# Fitting a nanobody to a PaaK-like protein

An arginine on one helix of the target is the landmark of this site: all three binding loops (CDRs) of our starting nanobody touch it. The target is a bacterial phenylacetate-coenzyme A ligase PaaK-like adenylate-forming protein. Every structure and every effect on binding described here comes from prediction, not from a laboratory test.

Target sequence: MFYPENVSIGLEQPEISVFITGKFVLEVVEDSRRDRRLAVTVELAPGVTPSDKIARIAGESILTHLLRLNSEFAAYVPPHRQAPEIRLRETGDPDHFPPGAKHRYTRG

Starting nanobody: QVQLVESGGGSVQAGGSLRLSCAASGYKISDATMAWFRQAPGKGDERVAVIFFIIGSTNYADSVKGRFTISQDNAKNTVYLQMNSLKPEDTALYYCASEDYETYGAGFNNWGQGTQVTVSS

Here is the predicted structure of the unmutated complex.
Amino acid sequence: MFYPENVSIGLEQPEISVFITGKFVLEVVEDSRRDRRLAVTVELAPGVTPSDKIARIAGESILTHLLRLNSEFAAYVPPHRQAPEIRLRETGDPDHFPPGAKHRYTRG
Amino acid sequence: QVQLVESGGGSVQAGGSLRLSCAASGYKISDATMAWFRQAPGKGDERVAVIFFIIGSTNYADSVKGRFTISQDNAKNTVYLQMNSLKPEDTALYYCASEDYETYGAGFNNWGQGTQVTVSS
């Protein structure tokens, strides 16, 4: 169901790409209602600190592109589970972005 | 204090058009993701259109894509749904809803009462 290339396209958009390195990690997580959701951990560009505005831009851009490009996601994920959870990490976060880490995804 | 009031519903023949309005008070619609939902008899809610507030992008349900257009007028604090080429299966109670900055991803937290649209053959 999850398509890292759709997430990558969302993060490459000019509204968000200036704030980030382009690396990300995907996880499938459960919310408090035990529904499965996409969580995306995004590496911030050097000197950029986490902010709710940046997280919202990333989430909106990713969701827009999932909805436009992924007919299975649009058809089968109910609207209340569609918005990804965005987690921001500073450049080089050792837990998520160690040297040589892939920026596509890891399974949660 | 926050209110959403829909208008513009009514009866129309198949192939016709209607424009729904959703007037907001108590906040600026430019600070919120705005959507139109509909509920047909015996069915659950369907989000037919959404406009995301920061990037301004829109999305439509496949059943209405190409026929419905969501738009907004920030000066009037009003969201619109232009509905063209209406079909009997578009018959439903139409609601507007908002998800403000603090509730991203948690779902829509403000709802209107709805306006009925009936499309006859």

Numbering is sequential along each chain, with no antibody scheme. The arginine is target R56, and its helix continues through E60, T64 and L67. Mutations always belong to the binder, and each mutant is built on and compared with the working design, the best so far.

## 1. E99L, Y104G, G105P

In CDR3, Y104 rests on target R56, G59 and A83 and hydrogen-bonds to the helix backbone. E99 only grazes R56, and G105 grazes target R37, H80 and A83.

In terms of binding, these mutations presumably make the binder inferior to the working design. No reliable pose emerges. Losing the tyrosine ring could be responsible, as could stiffening the loop with proline.

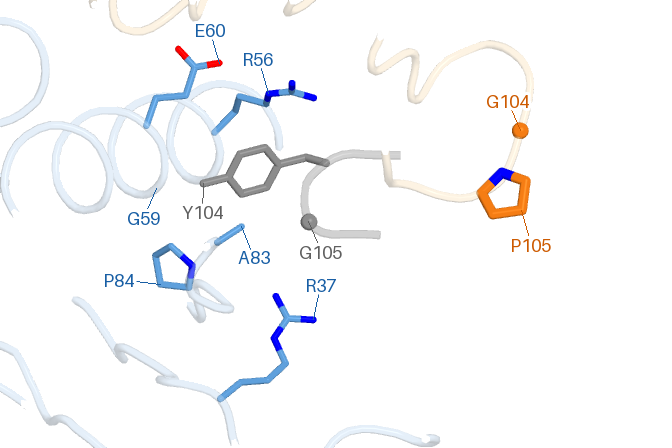
Y104G and G105P overlaid on the earlier pose near target R56, G59 and A83, with old side chains gray, new ones orange and target residues blue. Each close-up shows one of several predicted models, with close polar atoms joined by dashes; some don't hold up in repeat predictions, and the text doesn't count them.

## 2. F53Y, I55R, E99F

In CDR2, F53 lies against target R56, while I55 touches E15, E60 and S61. Binder E99 is peripheral.

Predicted binding worsens, and the mutant cannot be placed with confidence. Arginine might seem suited to the target's glutamates, but any such benefit fails to carry this combination.

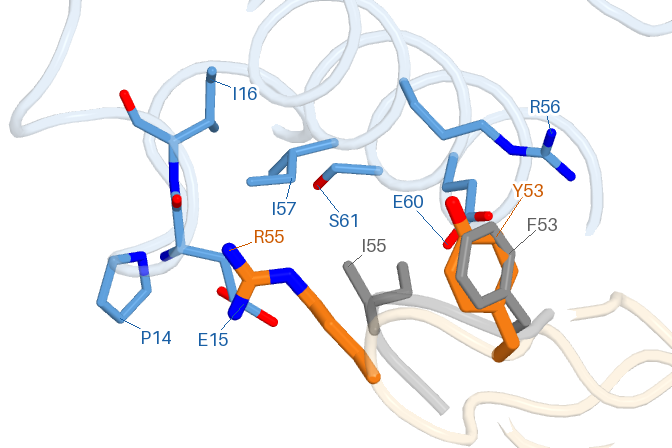
I55R and F53Y overlaid on the earlier pose near target E15, R56 and E60.

## 3. F53R, I54K, T58Q

F53 and I54 both lean on target R56, with I54 also reaching I57 and E60. T58 brushes target R68.

Following these mutations, modelled binding is reduced, with no dependable pose. Adding positive charges beside the target's arginine plausibly causes repulsion.

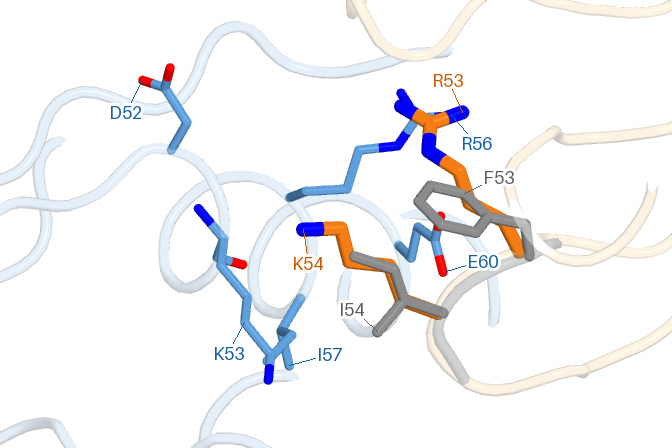
I54K and F53R overlaid on the earlier pose near target R56, I57 and E60.

## 4. S57T, E99Q, Y104F

S57 hydrogen-bonds to target T64, E99 skims R56, and Y104 bonds to the backbone of target G59 and E60.

It seems from the prediction that these conservative mutations are unfavorable to binding. The pose becomes uncertain. Phenylalanine lacks tyrosine's hydroxyl, which may help anchor the starting arrangement.

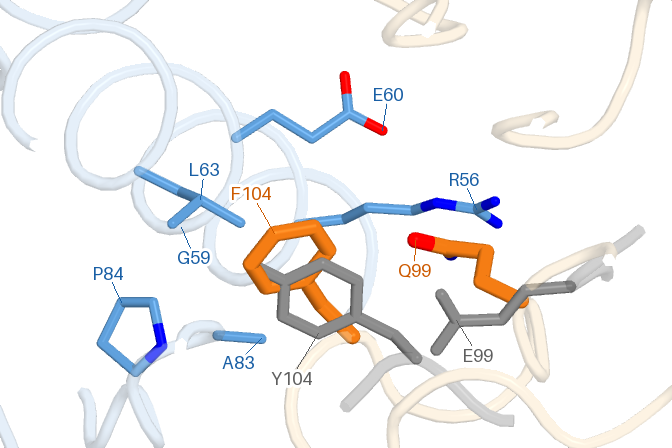
Y104F and E99Q near target R56, G59, E60 and A83.

## 5. S57A, Y101W, A106P

Binder S57 again gives up its hydroxyl near target T64. Y101 sits on target D52 and bonds to the K53 backbone, while A106 has no steady partner.

With these changes made, the computed outcome for binding is a decline. Without a trustworthy pose, we cannot separate the lost hydroxyls from the larger ring or the proline's constraint.

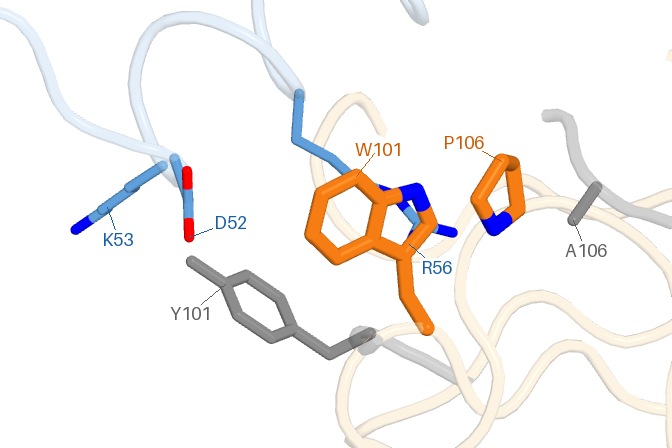
Y101W and A106P overlaid on the earlier pose near target D52, K53 and R56.

## 6. I55L, D100P, Y104K

I55 touches target E15, E60 and S61. D100 bonds through its backbone to target R56, and Y104 covers the helix near G59.

The predicted call is weakened binding relative to the working design, and no clear pose forms. Proline may distort the loop beside R56, and lysine replaces a flat ring with a flexible positive charge.

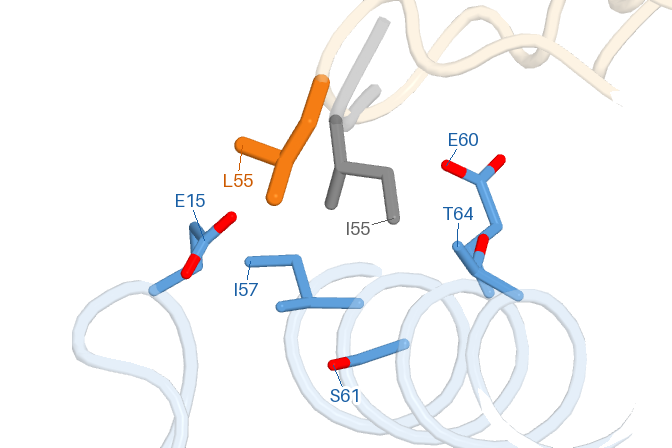
I55L overlaid on the earlier pose near target E15, E60 and S61.

## 7. F52I, Y101F, Y104F

F52 covers target E60, L63 and L67. Both tyrosines hydrogen-bond to the target's helix backbone.

These mutations presumably leave the binder inferior to the working design. Its placement is unresolved. Removing the hydroxyls may undo those bonds, and isoleucine may cover the target's leucines less well.

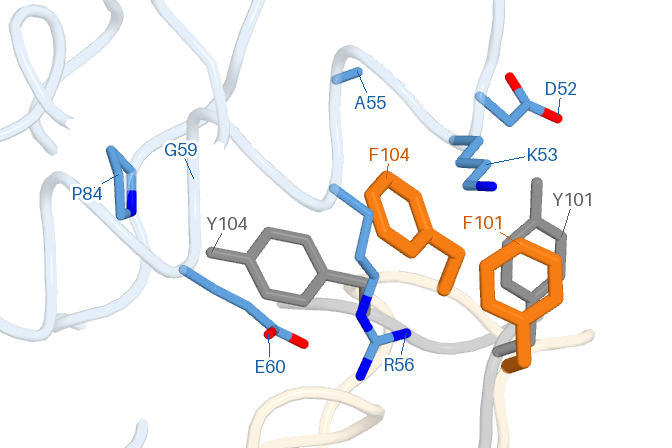
Y104F and Y101F overlaid on the earlier pose near target K53, R56, G59 and E60.

## 8. F53L, I54D, Y101Q

All three original residues contact target R56. I54 also meets target I57 and E60, and Y101 meets D52.

Computed binding worsens, with no convincing pose. Aspartate at 54 would put a negative charge near target E60, one possible cause among several.

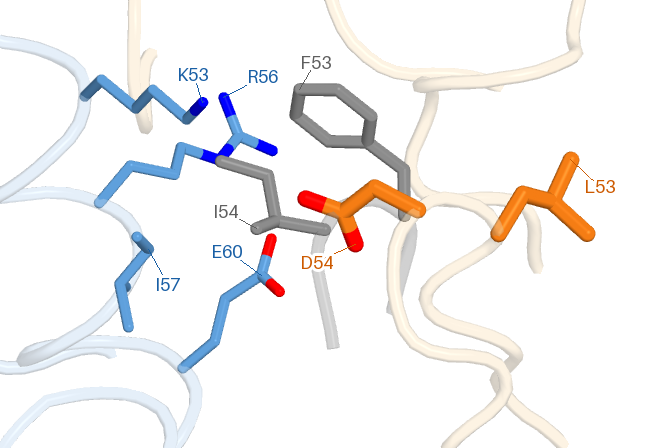
I54D and F53L overlaid on the earlier pose near target R56, I57 and E60.

## 9. D100Y, Y101P, Y104N

D100 and Y101 bond to target R56 through their backbones, and Y104 lies against it.

Following these mutations, predicted binding is reduced and the pose is undefined. Removing both existing rings while introducing proline probably disrupts this stretch of CDR3.

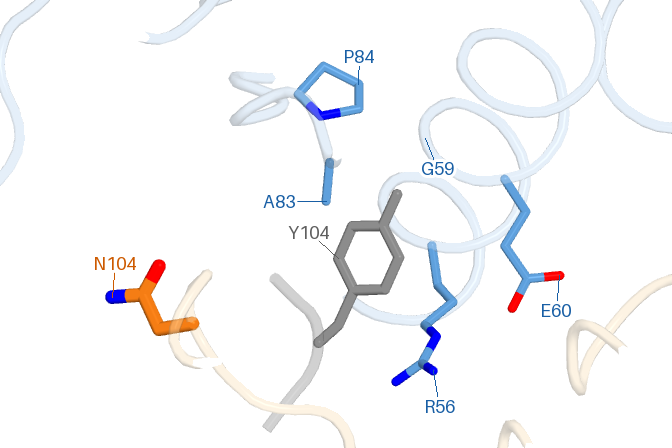
Y104N overlaid on the earlier pose near target R56, G59 and E60.

## 10. F53N, S57D, D100Y

F53 and D100 contact target R56, and S57 bonds to target T64.

In the model, this set seems unfavorable to binding. No firm pose is available to explain why, and the starting sequence remains the working design.

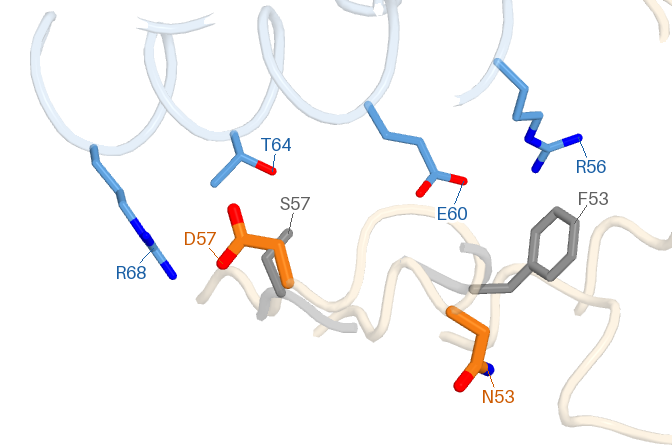
S57D and F53N overlaid on the earlier pose near target R56, T64 and R68.

## 11. F53S, I54A, Y101W

F53 and I54 press on target R56 from CDR2, while Y101 reaches target D52 and K53 from CDR3.

With these changes made, the predicted outcome is a large improvement, and this mutant becomes the working design.

The pose shifts. W101 spreads between the target's helix (A55, R56, G59, E60) and A83, P84 and I86, taking over much of the surface Y104 had covered. S53 hydrogen-bonds to target R56, and the backbones of S53 and A54 bond to E60. In CDR1, the S30 and A32 backbones now engage R56, and T33 switches from R56 to E60. The bond from binder S57 to target T64 is lost.

Smaller CDR2 side chains may let the nanobody settle where tryptophan's broad ring fits. Y101W also appeared in mutant 5, whose predicted binding fell, so its companions matter and the credit belongs to the set.

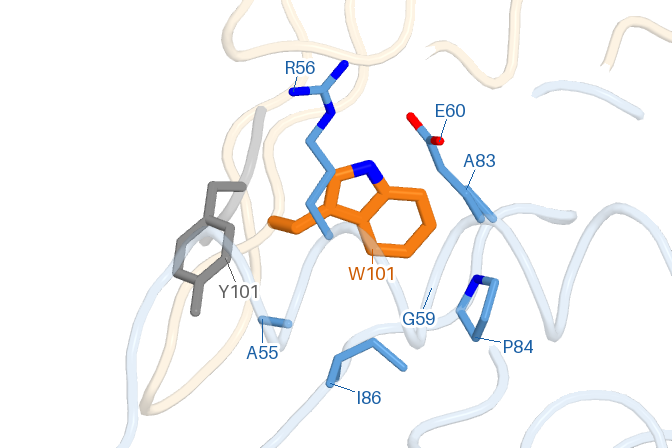
Y101W near target R56, G59, P84 and I86, with the earlier binder overlaid on the new pose.

## 12. A32V, E102I, N109K

A32 bonds through its backbone to target R56. E102 grazes target D52, A55 and I86, and N109 grazes R33, R37 and H80.

The computed call is essentially unchanged binding, so the working design stays. V32 keeps the backbone bond and I102 only brushes target I86. K109 brings a like charge near target R37, and binder T103 loses a hydrogen bond to D52. Small gains and losses may cancel.

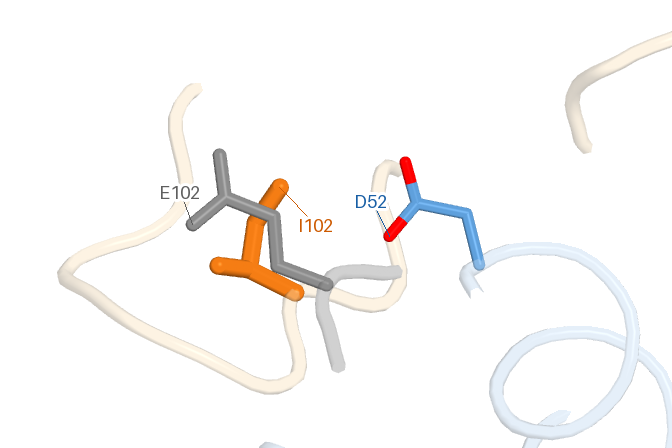
E102I beside target D52.

## 13. T103Y, Y104D, G105R

T103 now lies on target P50, S51 and L88, with hydrogen bonds to S51, D52 and L88. Y104 rests on target P50, and G105 skims E85 through R87.

In terms of binding, these mutations presumably make the binder superior to the working design, and they are carried forward.

Y103 lies across target P50, S51, D52 and L88, though with fewer hydrogen bonds than threonine made. D104 engages the target's strand, pairing backbones with I86, resting on R87, bonding to the L88 backbone and forming a salt bridge with R89. R105 makes little contact.

The acid's fit to this arginine-bearing strand is a likely contributor. Earlier replacements of Y104 came in the starting pose, where it had a different job.

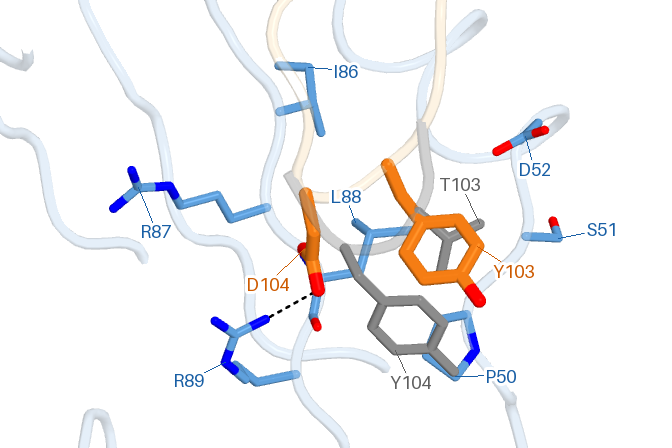
T103Y and Y104D near target P50, D52, I86, R87 and R89.

## 14. A32V, E99L, E102I

A32 still bonds to target R56. E99 now rests on target A83, and E102 on D52.

Predicted binding improves, and this mutant becomes the working design. V32 preserves the backbone bond, L99 and I102 touch the target only lightly, and binder S57 regains its bond to target T64.

The contacts explain little, though removing the glutamate beside target D52 may relieve repulsion. A32V and E102I were also in the neutral mutant 12, but both the background and the third mutation differ, so E99L cannot claim the gain.

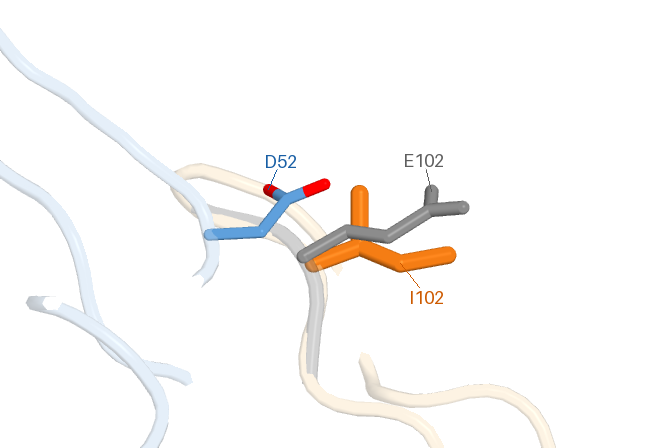
E102I next to target D52.

## 15. T33L, I55F, W101D

T33 hydrogen-bonds to target E60. I55 nestles among target E15, I57, E60, S61 and T64, and W101 spans the surface from G59 to I86.

Following these mutations, modelled binding is greatly reduced, and no credible pose remains. Leucine cannot make threonine's side-chain bond, phenylalanine may crowd its site, and aspartate replaces a broad ring with a negative charge near target E60.

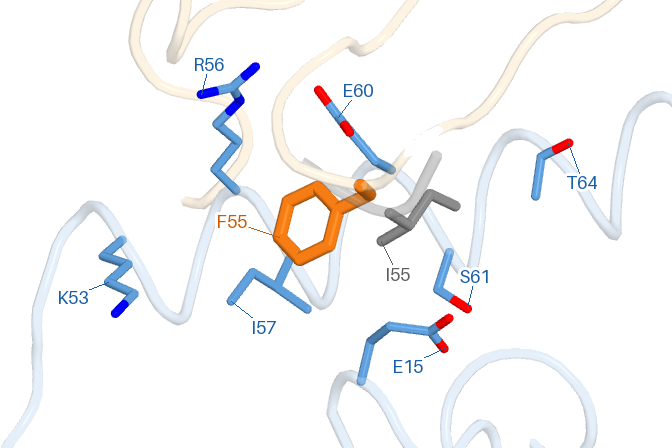
I55F overlaid on the earlier pose near target E15, I57, E60 and T64.

## 16. F52N, I55Y, I102A

F52 covers target E60, L63 and T64, with I55 alongside on the same helix. I102 barely reaches target D52 and I86.

The prediction suggests that this set is strongly unfavorable to binding. The mutant has no settled pose. Asparagine probably gives up nonpolar contact with target L63, while tyrosine may be too bulky at 55.

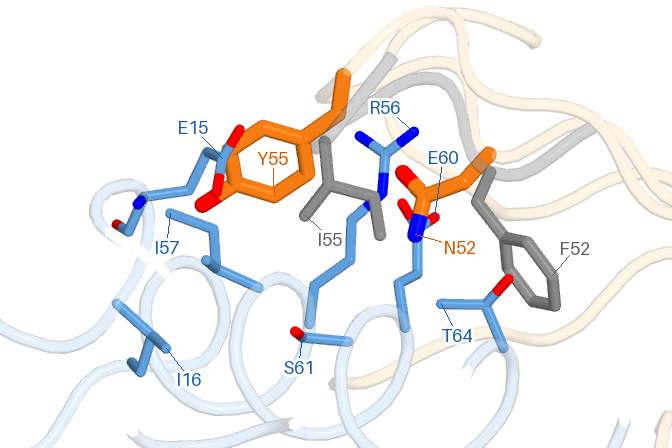
I55Y and F52N overlaid on the earlier pose near target E15, E60, S61 and T64.

## 17. V50P, D104V, R105N

D104 holds the target's strand from I86 to R89. V50 just touches target L67, and R105 brushes E85 and I86.

With these changes made, the computed outcome is a large decline, so the working design is kept.

V104 loses the strand contacts and only grazes target R37. N105 contacts little, and P50 has no steady partner. Binder R47 picks up target L67, but hydrogen bonds from R47, S57 and Y103 disappear. Losing the salt bridge is a plausible cause, although proline could also disturb the base of CDR2.

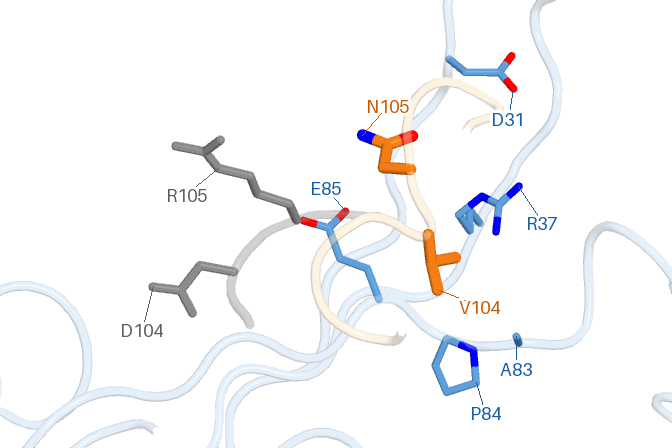
D104V and R105N near target D31, R37 and E85, with the earlier binder overlaid on the new pose.

## The resulting design

The best design is mutant 14, which carries A32V, F53S, I54A, E99L, Y101W, E102I, T103Y, Y104D and G105R. It is predicted to bind far better than the start, with a confidently modelled interface.

Final nanobody: QVQLVESGGGSVQAGGSLRLSCAASGYKISDVTMAWFRQAPGKGDERVAVIFSAIGSTNYADSVKGRFTISQDNAKNTVYLQMNSLKPEDTALYYCASLDWIYDRAGFNNWGQGTQVTVSS

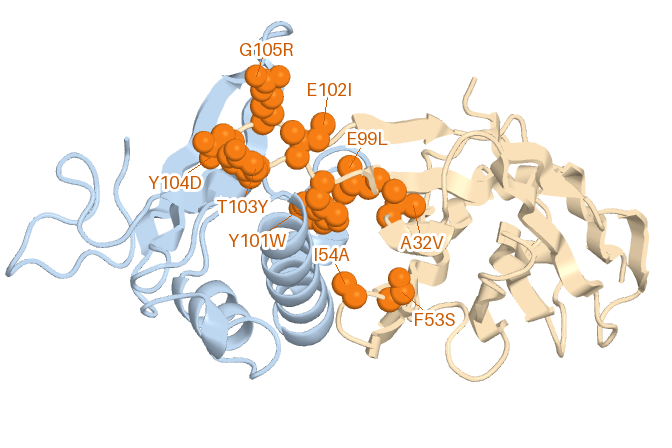
The whole final complex, with the target pale blue, the binder pale orange and side chains that differ from the start as orange spheres.

## What this target wants

The predictions favor a binder that surrounds target R56 and E60 with hydrogen bonds, using the backbone at 30, 32 and 53 to 55 and hydroxyls at 33 and 53. Small residues at 53 and 54, together with tryptophan at 101, suit a pose in which the ring lies between the target's helix and P84 and I86.

Along the helix, they favor keeping binder F52 and I55 for nonpolar contact and S57 for bonds to target T64 and R68. In CDR3, they favor an aromatic at 103 over target P50 and L88, an acid at 104 facing R89, and tolerate nonpolar residues at 99 and 102. The binder's framework adds F37, R47 and W111 against the target loop from P79 to Q82.

They argue against charges at 54, replacing I55, and removing the ring at 52 or 101 or the acid at 104. Every mutant that introduced proline also fell in predicted binding. Because the mutations always came in groups, these are preferences for combinations within a pose, and no single substitution is established alone.